# Designing a minibinder for a bacterial Pleckstrin homology domain

One tyrosine, on a strand of the target, is touched by side chains from all three helices of the starting binder. The target is a bacterial Pleckstrin homology domain-containing protein from a Chloroflexota bacterium, and the binder has 74 residues.

Target sequence: MPEPILYQEHLSSTRTEALPQVLLTLAPLAAFAGRVQVAGPDGWSIALLLAAALFLFYSLNYRTLAIRIGPESLRLRFGLFEWAIPLENIETCAPDTLTLWRIGGAGIHFTPVAGRYRAMFSFLEHPRLVLALRRKKGPVRDIAFSTRRPAEVLAILQPLLSSHSAPSGPSTA

Starting binder: GEEVEREFLKTFEKFQEKNPELAYFFGKFEFFFYEFVKAFVDDDDDDDDDEIVERIYLQFRSFMKAVLKALAEQ

The two are predicted to dock like this:
């Protein structure tokens, strides 16, 4: 049985990821061509070609973001990949006021912000929310994501966070 | 552990202030690498996969810190 979905949203933008995709694919392709020219086809040149194909594959997946909020987790799906964040691990959720020019751009990437490492799931066209985590998820303590409806997401999410994160004694005592 | 992470983040923030475009691509490459290692290791049915991913990722992060320092010196 599928879990109930309390909020669902799908975002896509090829504009946000176009330049990074080109650069990350072209660099290993250029290295491949250079390696073949200097040393001929060998194991290193094949590895460079495979790296270019992998960068292209992952870059195509980074063009979409699906947000799904259920009763126990917030899920961020990007292409074939998904991060599931338990709601009990989310300490706060607030609008993100970070200026994207200071971090080099939008898109799906890691960036340091004020001494904390942040995973960005941002598209240029939309405002962002940031989740502060109680425990690290992978390398990050913060997760920011774009949404068309930040006020609605906050209205749904904040009561759920209070419900999961408030320590209490017996509720009926 | 936390002092190593704190030093890495200070180094990265310093590099980002000078070179936001390059820092952006380092962050994108690190995201790609973390997801690649997760996907490669998650083919195992072993519950220890998260620990292996963390160990590999910490080695990669140490390498990236050295690269950032070398680029900052040029």
């Amino acid at each position: 049985m599928p879990e109930p979905i309390l909020y669902q949203e799908h975002l896509s933008s090829t504009r946000t990821e176009a330049l990074p995709q080109v650069l990350l694919t072209l660099a290993p392709l250029a290295a491949f061509a250079g390696r073949v020219q200097v040393a001929g086809p060998d194991g290193w040149s094949i590895a460079l070609l495979l790296a270019a194909a992998l960068f292209l594959f992952y870059s195509l997946n980074y063009r979409t973001l699906a947000i799904r909020i259920g009763p126990e987790s917030l899920r961020l799906r990007f292409g074939l990949f998904e991060w599931a964040i338990p709601l009990e691990n989310i300490e706060t959720c607030a609008p993100d006021t970070l200026t994207l020019w200071r971090i080099g751009g939008a898109g799906i990437h890691f960036t340091p912000v004020a001494g904390r490492y942040r995973a960005m799931f941002s598209f240029l066209e939309h405002p962002r929310l940031v989740l502060a985590l109680r425990r690290k998820k992978g390398p990050v303590r913060d997760i920011a994501f774009s949404t068309r409806r930040p006020a609605e997401v906050l209205a749904i999410l904040q009561p759920l966070l209070s419900s999961h994160s408030a320590p209490s004694g017996p509720s009926t005592a | 552990g936390e002092e190593v992470e704190r030093e890495f983040l200070k180094t990265f923030e310093k590099f980002q202030e000078k070179n936001p475009e390059l820092a952006y691509f380092f962050g994108k490459f690190e995201f790609f690498f973390y997801e690649f290692v997760k996907a490669f290791v998650d083919d195992d049915d072993d519950d220890d996969d998260d620990e292996i991913v963390e160990r590999i990722y910490l080695q990669f992060r140490s390498f990236m810190k050295a690269v950032l320092k070398a680029l900052a010196e040029q």

All structures and binding outcomes here are computed, not measured. Every substitution is in the binder, and each trial is compared with the baseline, the best design so far.

## Trial 1

Should I prioritize F8M with Y24W when choosing binders to make?

Prediction: No; binding falls sharply. In the baseline, F8 on helix 1 rests against target Y117. Y24 on helix 2 lies over target P20, G104–A106 and H109, hydrogen-bonding to the A106 backbone. The variant has no reliable pose. Tryptophan may fit that loop poorly, though losing the F8 ring could also matter.

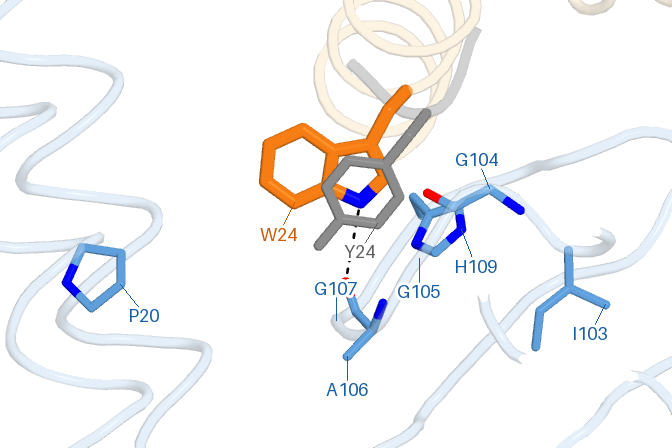
Y24W near target P20, G104–A106 and H109, with the old side chain gray, the new one orange and target residues blue. In every panel, a dashed line is a polar contact in that particular model; only those that persist from model to model count as bonds in the text.

## Trial 2

Is the Q16E, E30R variant worse at binding than the baseline?

Prediction: Yes, much worse. Binder Q16, on helix 1, touches target I103 and P112 and hydrogen-bonds to T111. Binder E30, on helix 2, touches target F110 and hydrogen-bonds to Y117. The variant cannot be placed confidently; a new charge at 16 or a reversed one at 30 could disrupt these bonds.

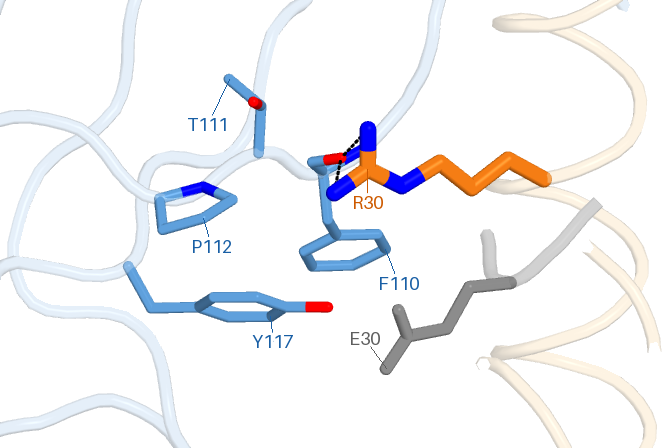
E30R beside target F110 and Y117.

## Trial 3

Which bin fits E5Y with K28V: stronger, weaker or unchanged binding?

Prediction: Weaker. Binder E5, on helix 1, trades salt bridges with target K136 and R141 for tyrosine contacts with Y117 and R141. On helix 2, K28 gives up its salt bridge with target E17 and its hydrogen bond to the I108 backbone; valine touches only Y58. The new packing apparently cannot replace the charge pairs.

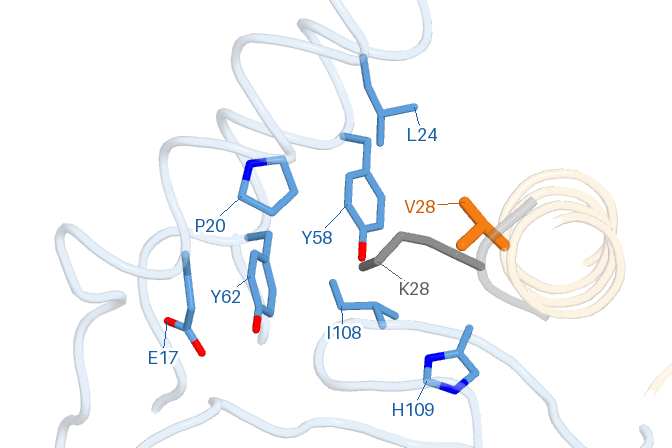
K28V among target E17, Y58, I108 and H109.

## Trial 4

Does F31Q with Y57I deserve priority?

Prediction: No; binding falls. Binder F31, on helix 2, fills a largely aromatic pocket of target Y62, F78, W83, I108, H109, F110 and F121. Glutamine keeps only I108–F110, adding a hydrogen bond to the H109 backbone. On helix 3, isoleucine only grazes target P139, where Y57 rested. Both changes reduce packing, so both may contribute.

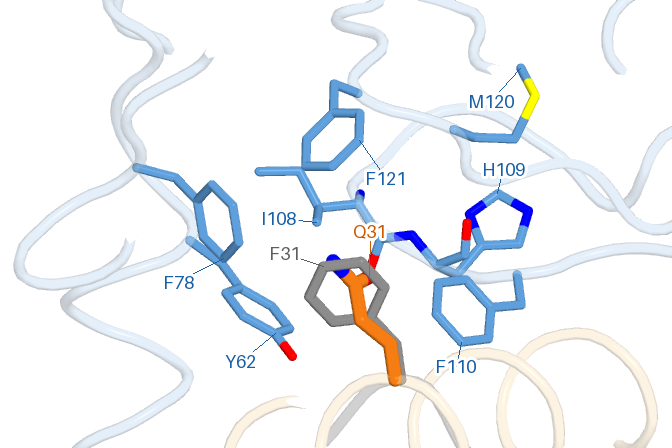
F31Q among target Y62, F78, F110 and F121.

## Trial 5

Do Q16M, Y34I and K38Q together bind worse than the baseline?

Prediction: Yes, by a wide margin, with no dependable pose. Methionine cannot reproduce Q16's hydrogen bond to target T111. Isoleucine lacks the ring that Y34, on helix 2, sets against target W83, F110, G138 and P139. Any benefit from removing K38's positive charge near target K137 is hidden.

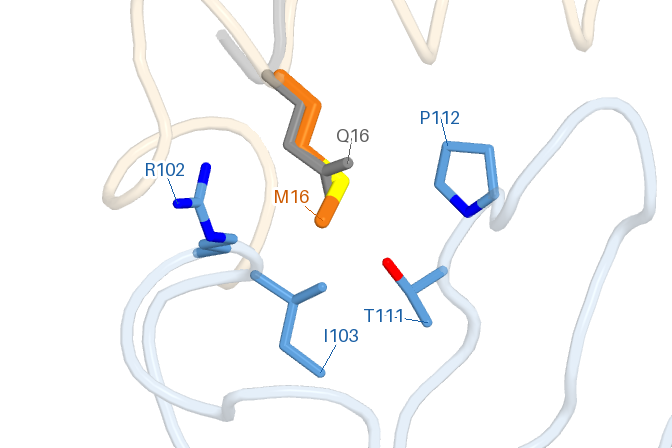
Q16M, laid onto the earlier design's pose, near target I103, T111 and P112.

## Trial 6

Is L9F with E13R a stronger binder, a weaker one, or no change?

Prediction: Much weaker. On helix 1, L9 touches target R116 and Y117, while E13 hydrogen-bonds to the backbone of target A114 and G115. The variant's placement is uncertain. Glutamate suits backbone NH groups, whereas arginine cannot accept their hydrogen bonds; the larger phenylalanine might also crowd the site.

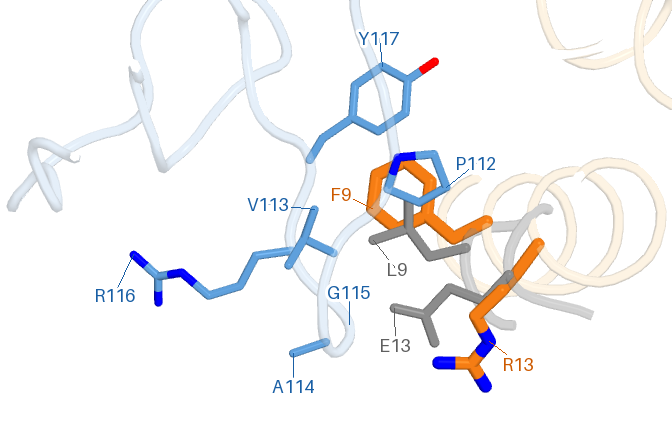
L9F and E13R along target P112–Y117.

## Trial 7

Should I put E5K, F8K and E13H high on my list?

Prediction: No; binding drops steeply, and no trustworthy pose emerges. Helix 1 loses the acid paired with target K136 and R141, the ring against Y117 and the acid at the A114–G115 loop. Adding lysines near this basic patch probably brings repulsion.

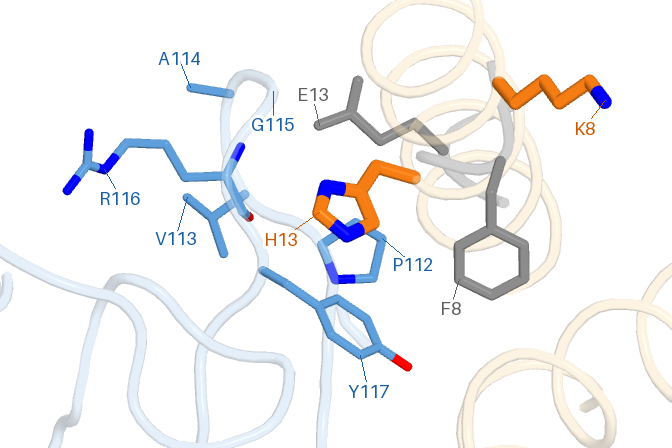
E13H and F8K, laid onto the earlier design's pose, near target A114–Y117.

## Trial 8

Does the Y24Q, K28Y variant bind less well than the baseline?

Prediction: Yes, far less well. No convincing pose remains to inspect. The substitutions remove the binder's ring over target G104–A106 and its charge partner for target E17, plausibly loosening two neighboring anchors.

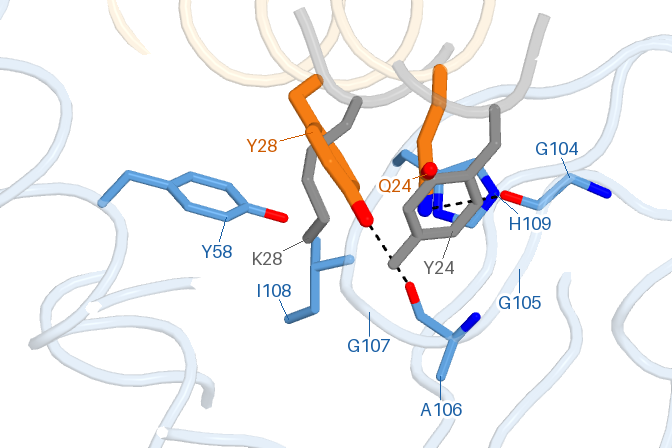
K28Y and Y24Q near target Y58, G104–A106 and H109.

## Trial 9

Where do P20L, E30M and F31N belong together: stronger, weaker or unchanged?

Prediction: Far weaker, without a settled pose. Binder P20, on helix 2, only brushes target W101–G104. The likelier costs are methionine replacing the acid bonded to target Y117 and a small, polar asparagine replacing F31 in the aromatic pocket.

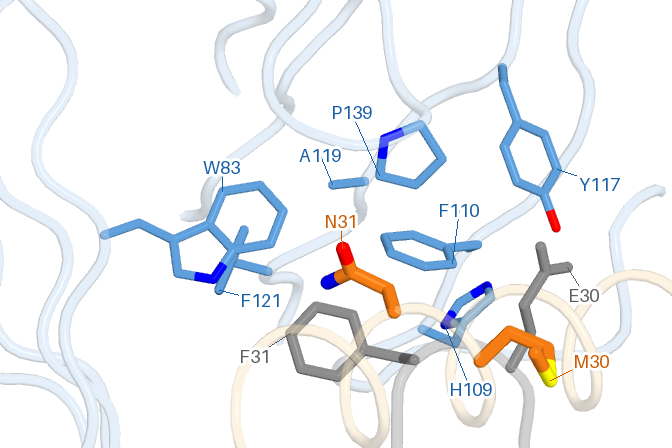
F31N and E30M, laid onto the earlier design's pose, near target W83, F110 and Y117.

## Trial 10

Is the E21D, G27F, Y34L variant worth prioritizing?

Prediction: No; binding falls greatly, and the pose is unresolved. On helix 2, E21 hardly reaches target G104, but G27 comes close enough to target F110 for a hydrogen bond between backbones. A ring there may block that approach. Y34L also removes a ring beside target W83.

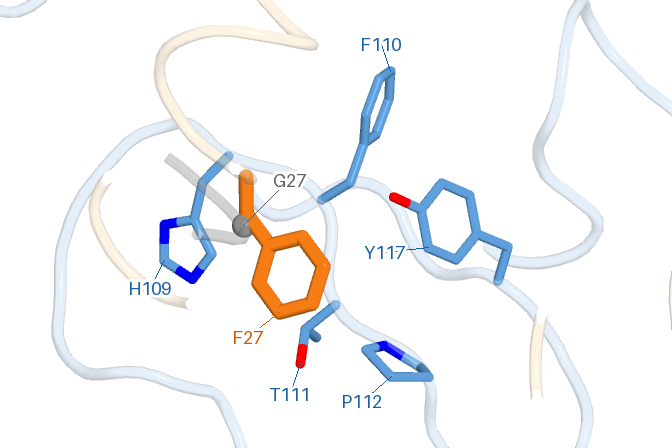
G27F beside target H109, F110 and T111.

## Trial 11

Is D50K with Y57F worse at binding than the baseline?

Prediction: No, it is better, and it becomes the baseline. Binder position 50, in a loop, has no steady target contact before or after. F57 rests on target P139 just as tyrosine did. The contacts do not explain the gain; shedding a hydroxyl or altering the acidic loop's charge might.

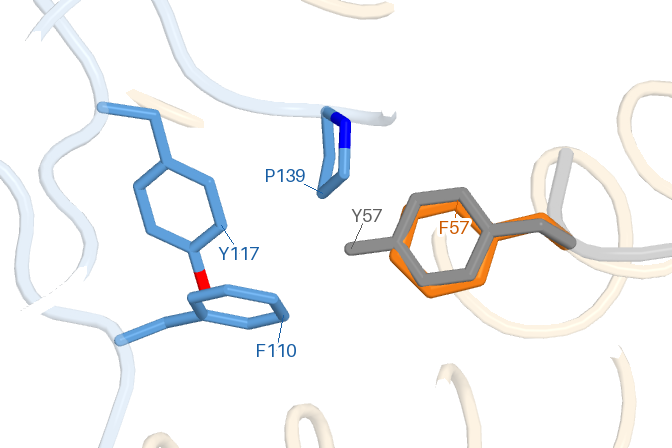
Y57F near target F110, Y117 and P139.

## Trial 12

Does Y24F with S62A count as stronger, weaker or unchanged?

Prediction: Weaker. Phenylalanine still covers target G104–A106 and H109 but loses the A106 hydrogen bond and the contact with target P20. Binder position 62, on helix 3, makes no lasting contact either way, which suggests, without proving, that the Y24 hydroxyl matters.

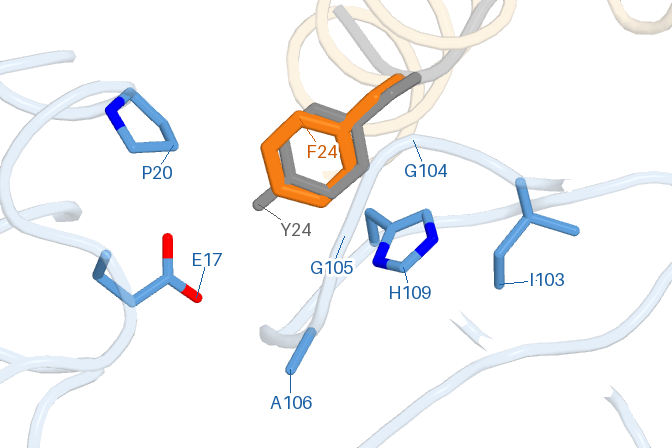
Y24F near target P20, G104–A106 and H109.

## Trial 13

Should I favor Y24F, K28Q and K38G for synthesis?

Prediction: No; binding falls. F24 again lacks the bond to target A106. Q28 hydrogen-bonds to target Q21 and Y58 but forfeits the E17 salt bridge and I108 backbone bond, apparently a poor exchange. G38 loses only a faint touch on target W83.

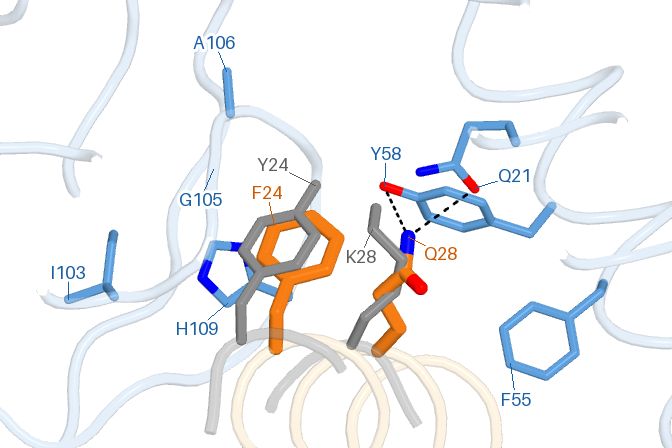
Y24F and K28Q near target Q21, Y58, A106 and H109.

## Trial 14

Do E30D, E54K and R61M together leave binding worse?

Prediction: No, binding is better, and all three join the baseline. The shorter D30 keeps the hydrogen bond to target Y117 while dropping the packing on F110 and Y117. On helix 3, M61 touches target Y117 as arginine did, without a charge, and position 54 remains out of steady contact. Methionine may suit this aromatic surface, but no substitution is isolated.

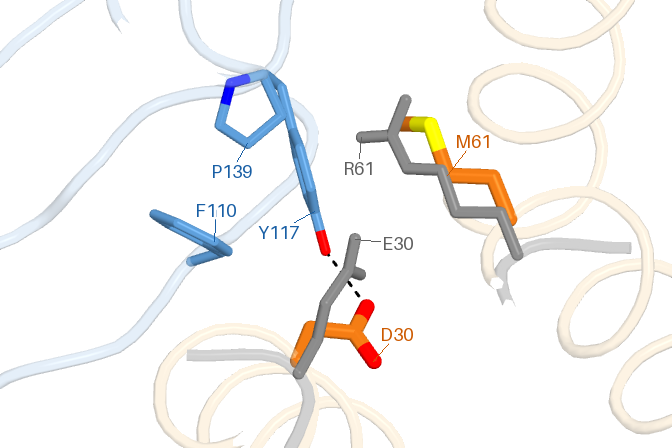
E30D and R61M near target F110, Y117 and P139.

## Trial 15

Which bin takes D30E with F57Y: stronger, weaker or unchanged?

Prediction: Much weaker. Both positions revert to their starting residues, yet binder E30 still bonds to target Y117 and Y57 still touches target P139. New hydrogen bonds even appear elsewhere, so the contacts leave the loss unexplained. At least one of D30 and F57 evidently matters in this baseline.

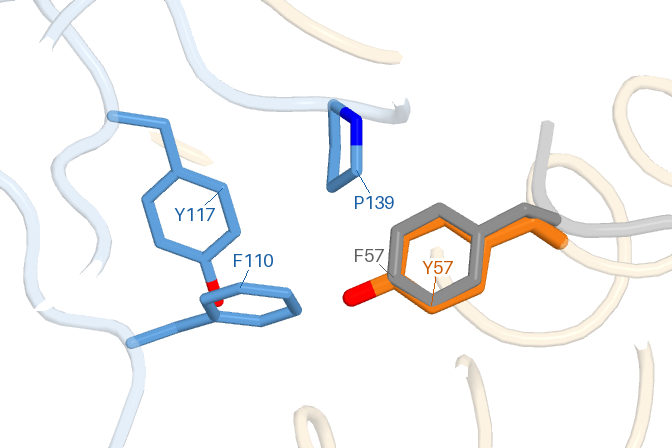
F57Y near target F110, Y117 and P139.

## Trial 16

Should Q16T with F31P move up the queue?

Prediction: No; binding declines sharply, with no credible pose. Proline removes the binder's pocket-filling ring and may distort helix 2. Threonine may be too short to preserve Q16's bond to target T111.

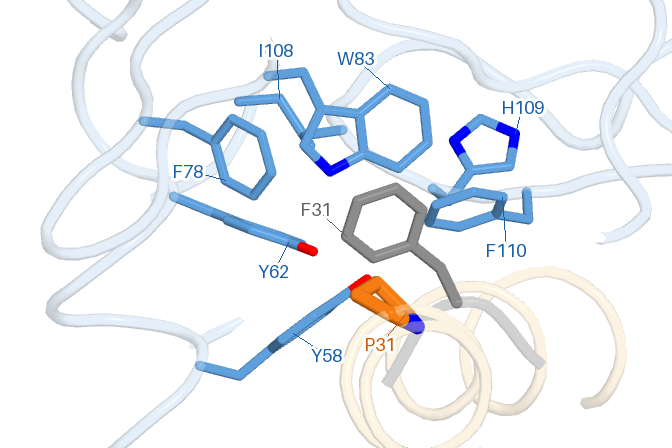
F31P among target Y62, F78, W83 and F110.

## Trial 17

Is the G27Q, F31V, F32W variant a poorer binder than the baseline?

Prediction: Yes, far poorer, and its pose is undetermined. Glutamine adds bulk beside target F110, while valine probably underfills the pocket. Tryptophan enlarges F32, which lies on helix 2 against target L54, F55 and Y58; its own effect is unknown.

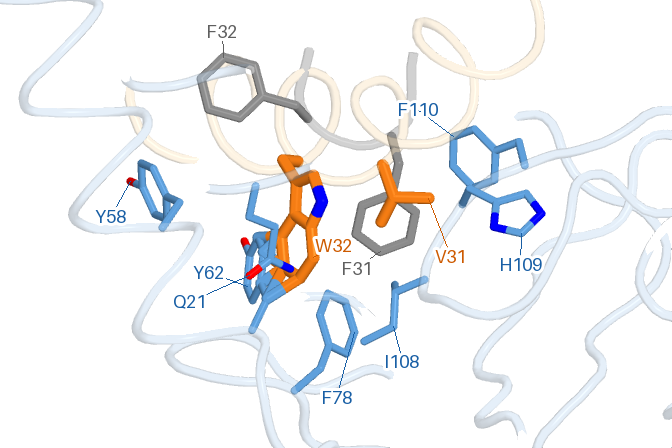
F31V and F32W near target Y58, Y62, F78 and F110.

## Trial 18

Do E13M, E21L and G27L together make a stronger, weaker or unchanged binder?

Prediction: Much weaker. Binder M13 keeps target P112 but loses the A114 and G115 hydrogen bonds, and L21 makes no steady contact. L27 touches target H109 and T111 instead of bonding to F110. The binder shifts, separating F12 from target Y117 and Q16 from target T111, consistent with leucine acting as a wedge.

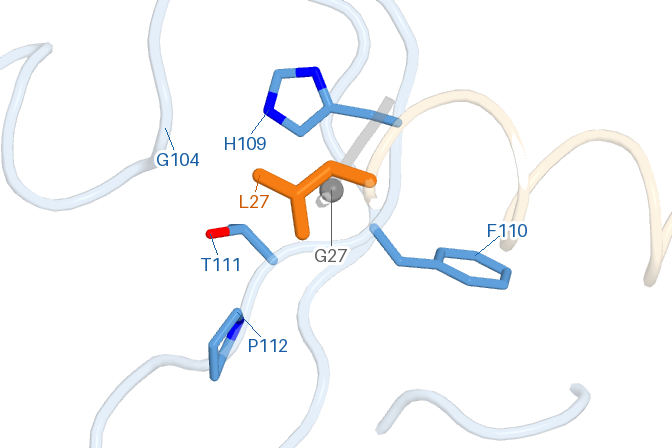
G27L against target H109, F110 and T111.

## What this target wants

The best design comes from trial 14, carries E30D, D50K, E54K, Y57F and R61M, and has a confidently modelled interface. It is predicted to bind far better than the start.

Final binder: GEEVEREFLKTFEKFQEKNPELAYFFGKFDFFFYEFVKAFVDDDDDDDDKEIVKRIFLQFMSFMKAVLKALAEQ

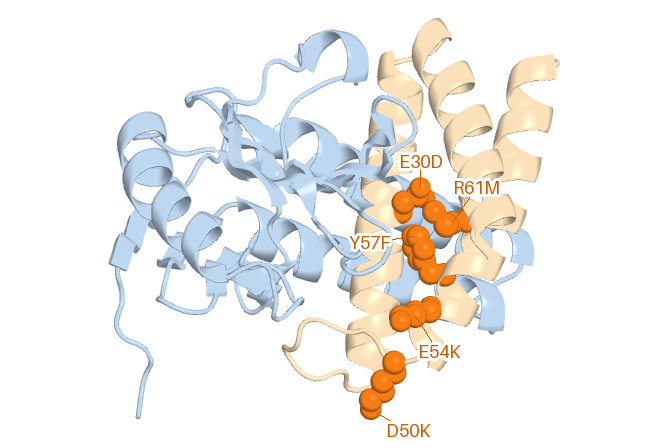
The final complex, with the target pale blue, the binder pale orange and changed side chains as orange spheres.

Because substitutions come in groups, preferences at single positions are inferences. On helix 2, the predictions favor F31 in the aromatic pocket, G27 close to target F110, Y24 with its hydroxyl at target A106, K28 paired with target E17, and Y34 against target W83 and P139. On helix 1, they favor acids at 5 and 13 for target K136 and the A114–G115 backbone, Q16 for target T111, and retaining the hydrophobic F8, L9 and F12 beside target Y117. Around target Y117 and P139, they favor the short acid D30 together with nonpolar F57 and M61.

They disfavor bulk at binder position 27, smaller or polar residues at 31, positive charge at 5, 8 and 13, and trading salt bridges or backbone hydrogen bonds for extra packing.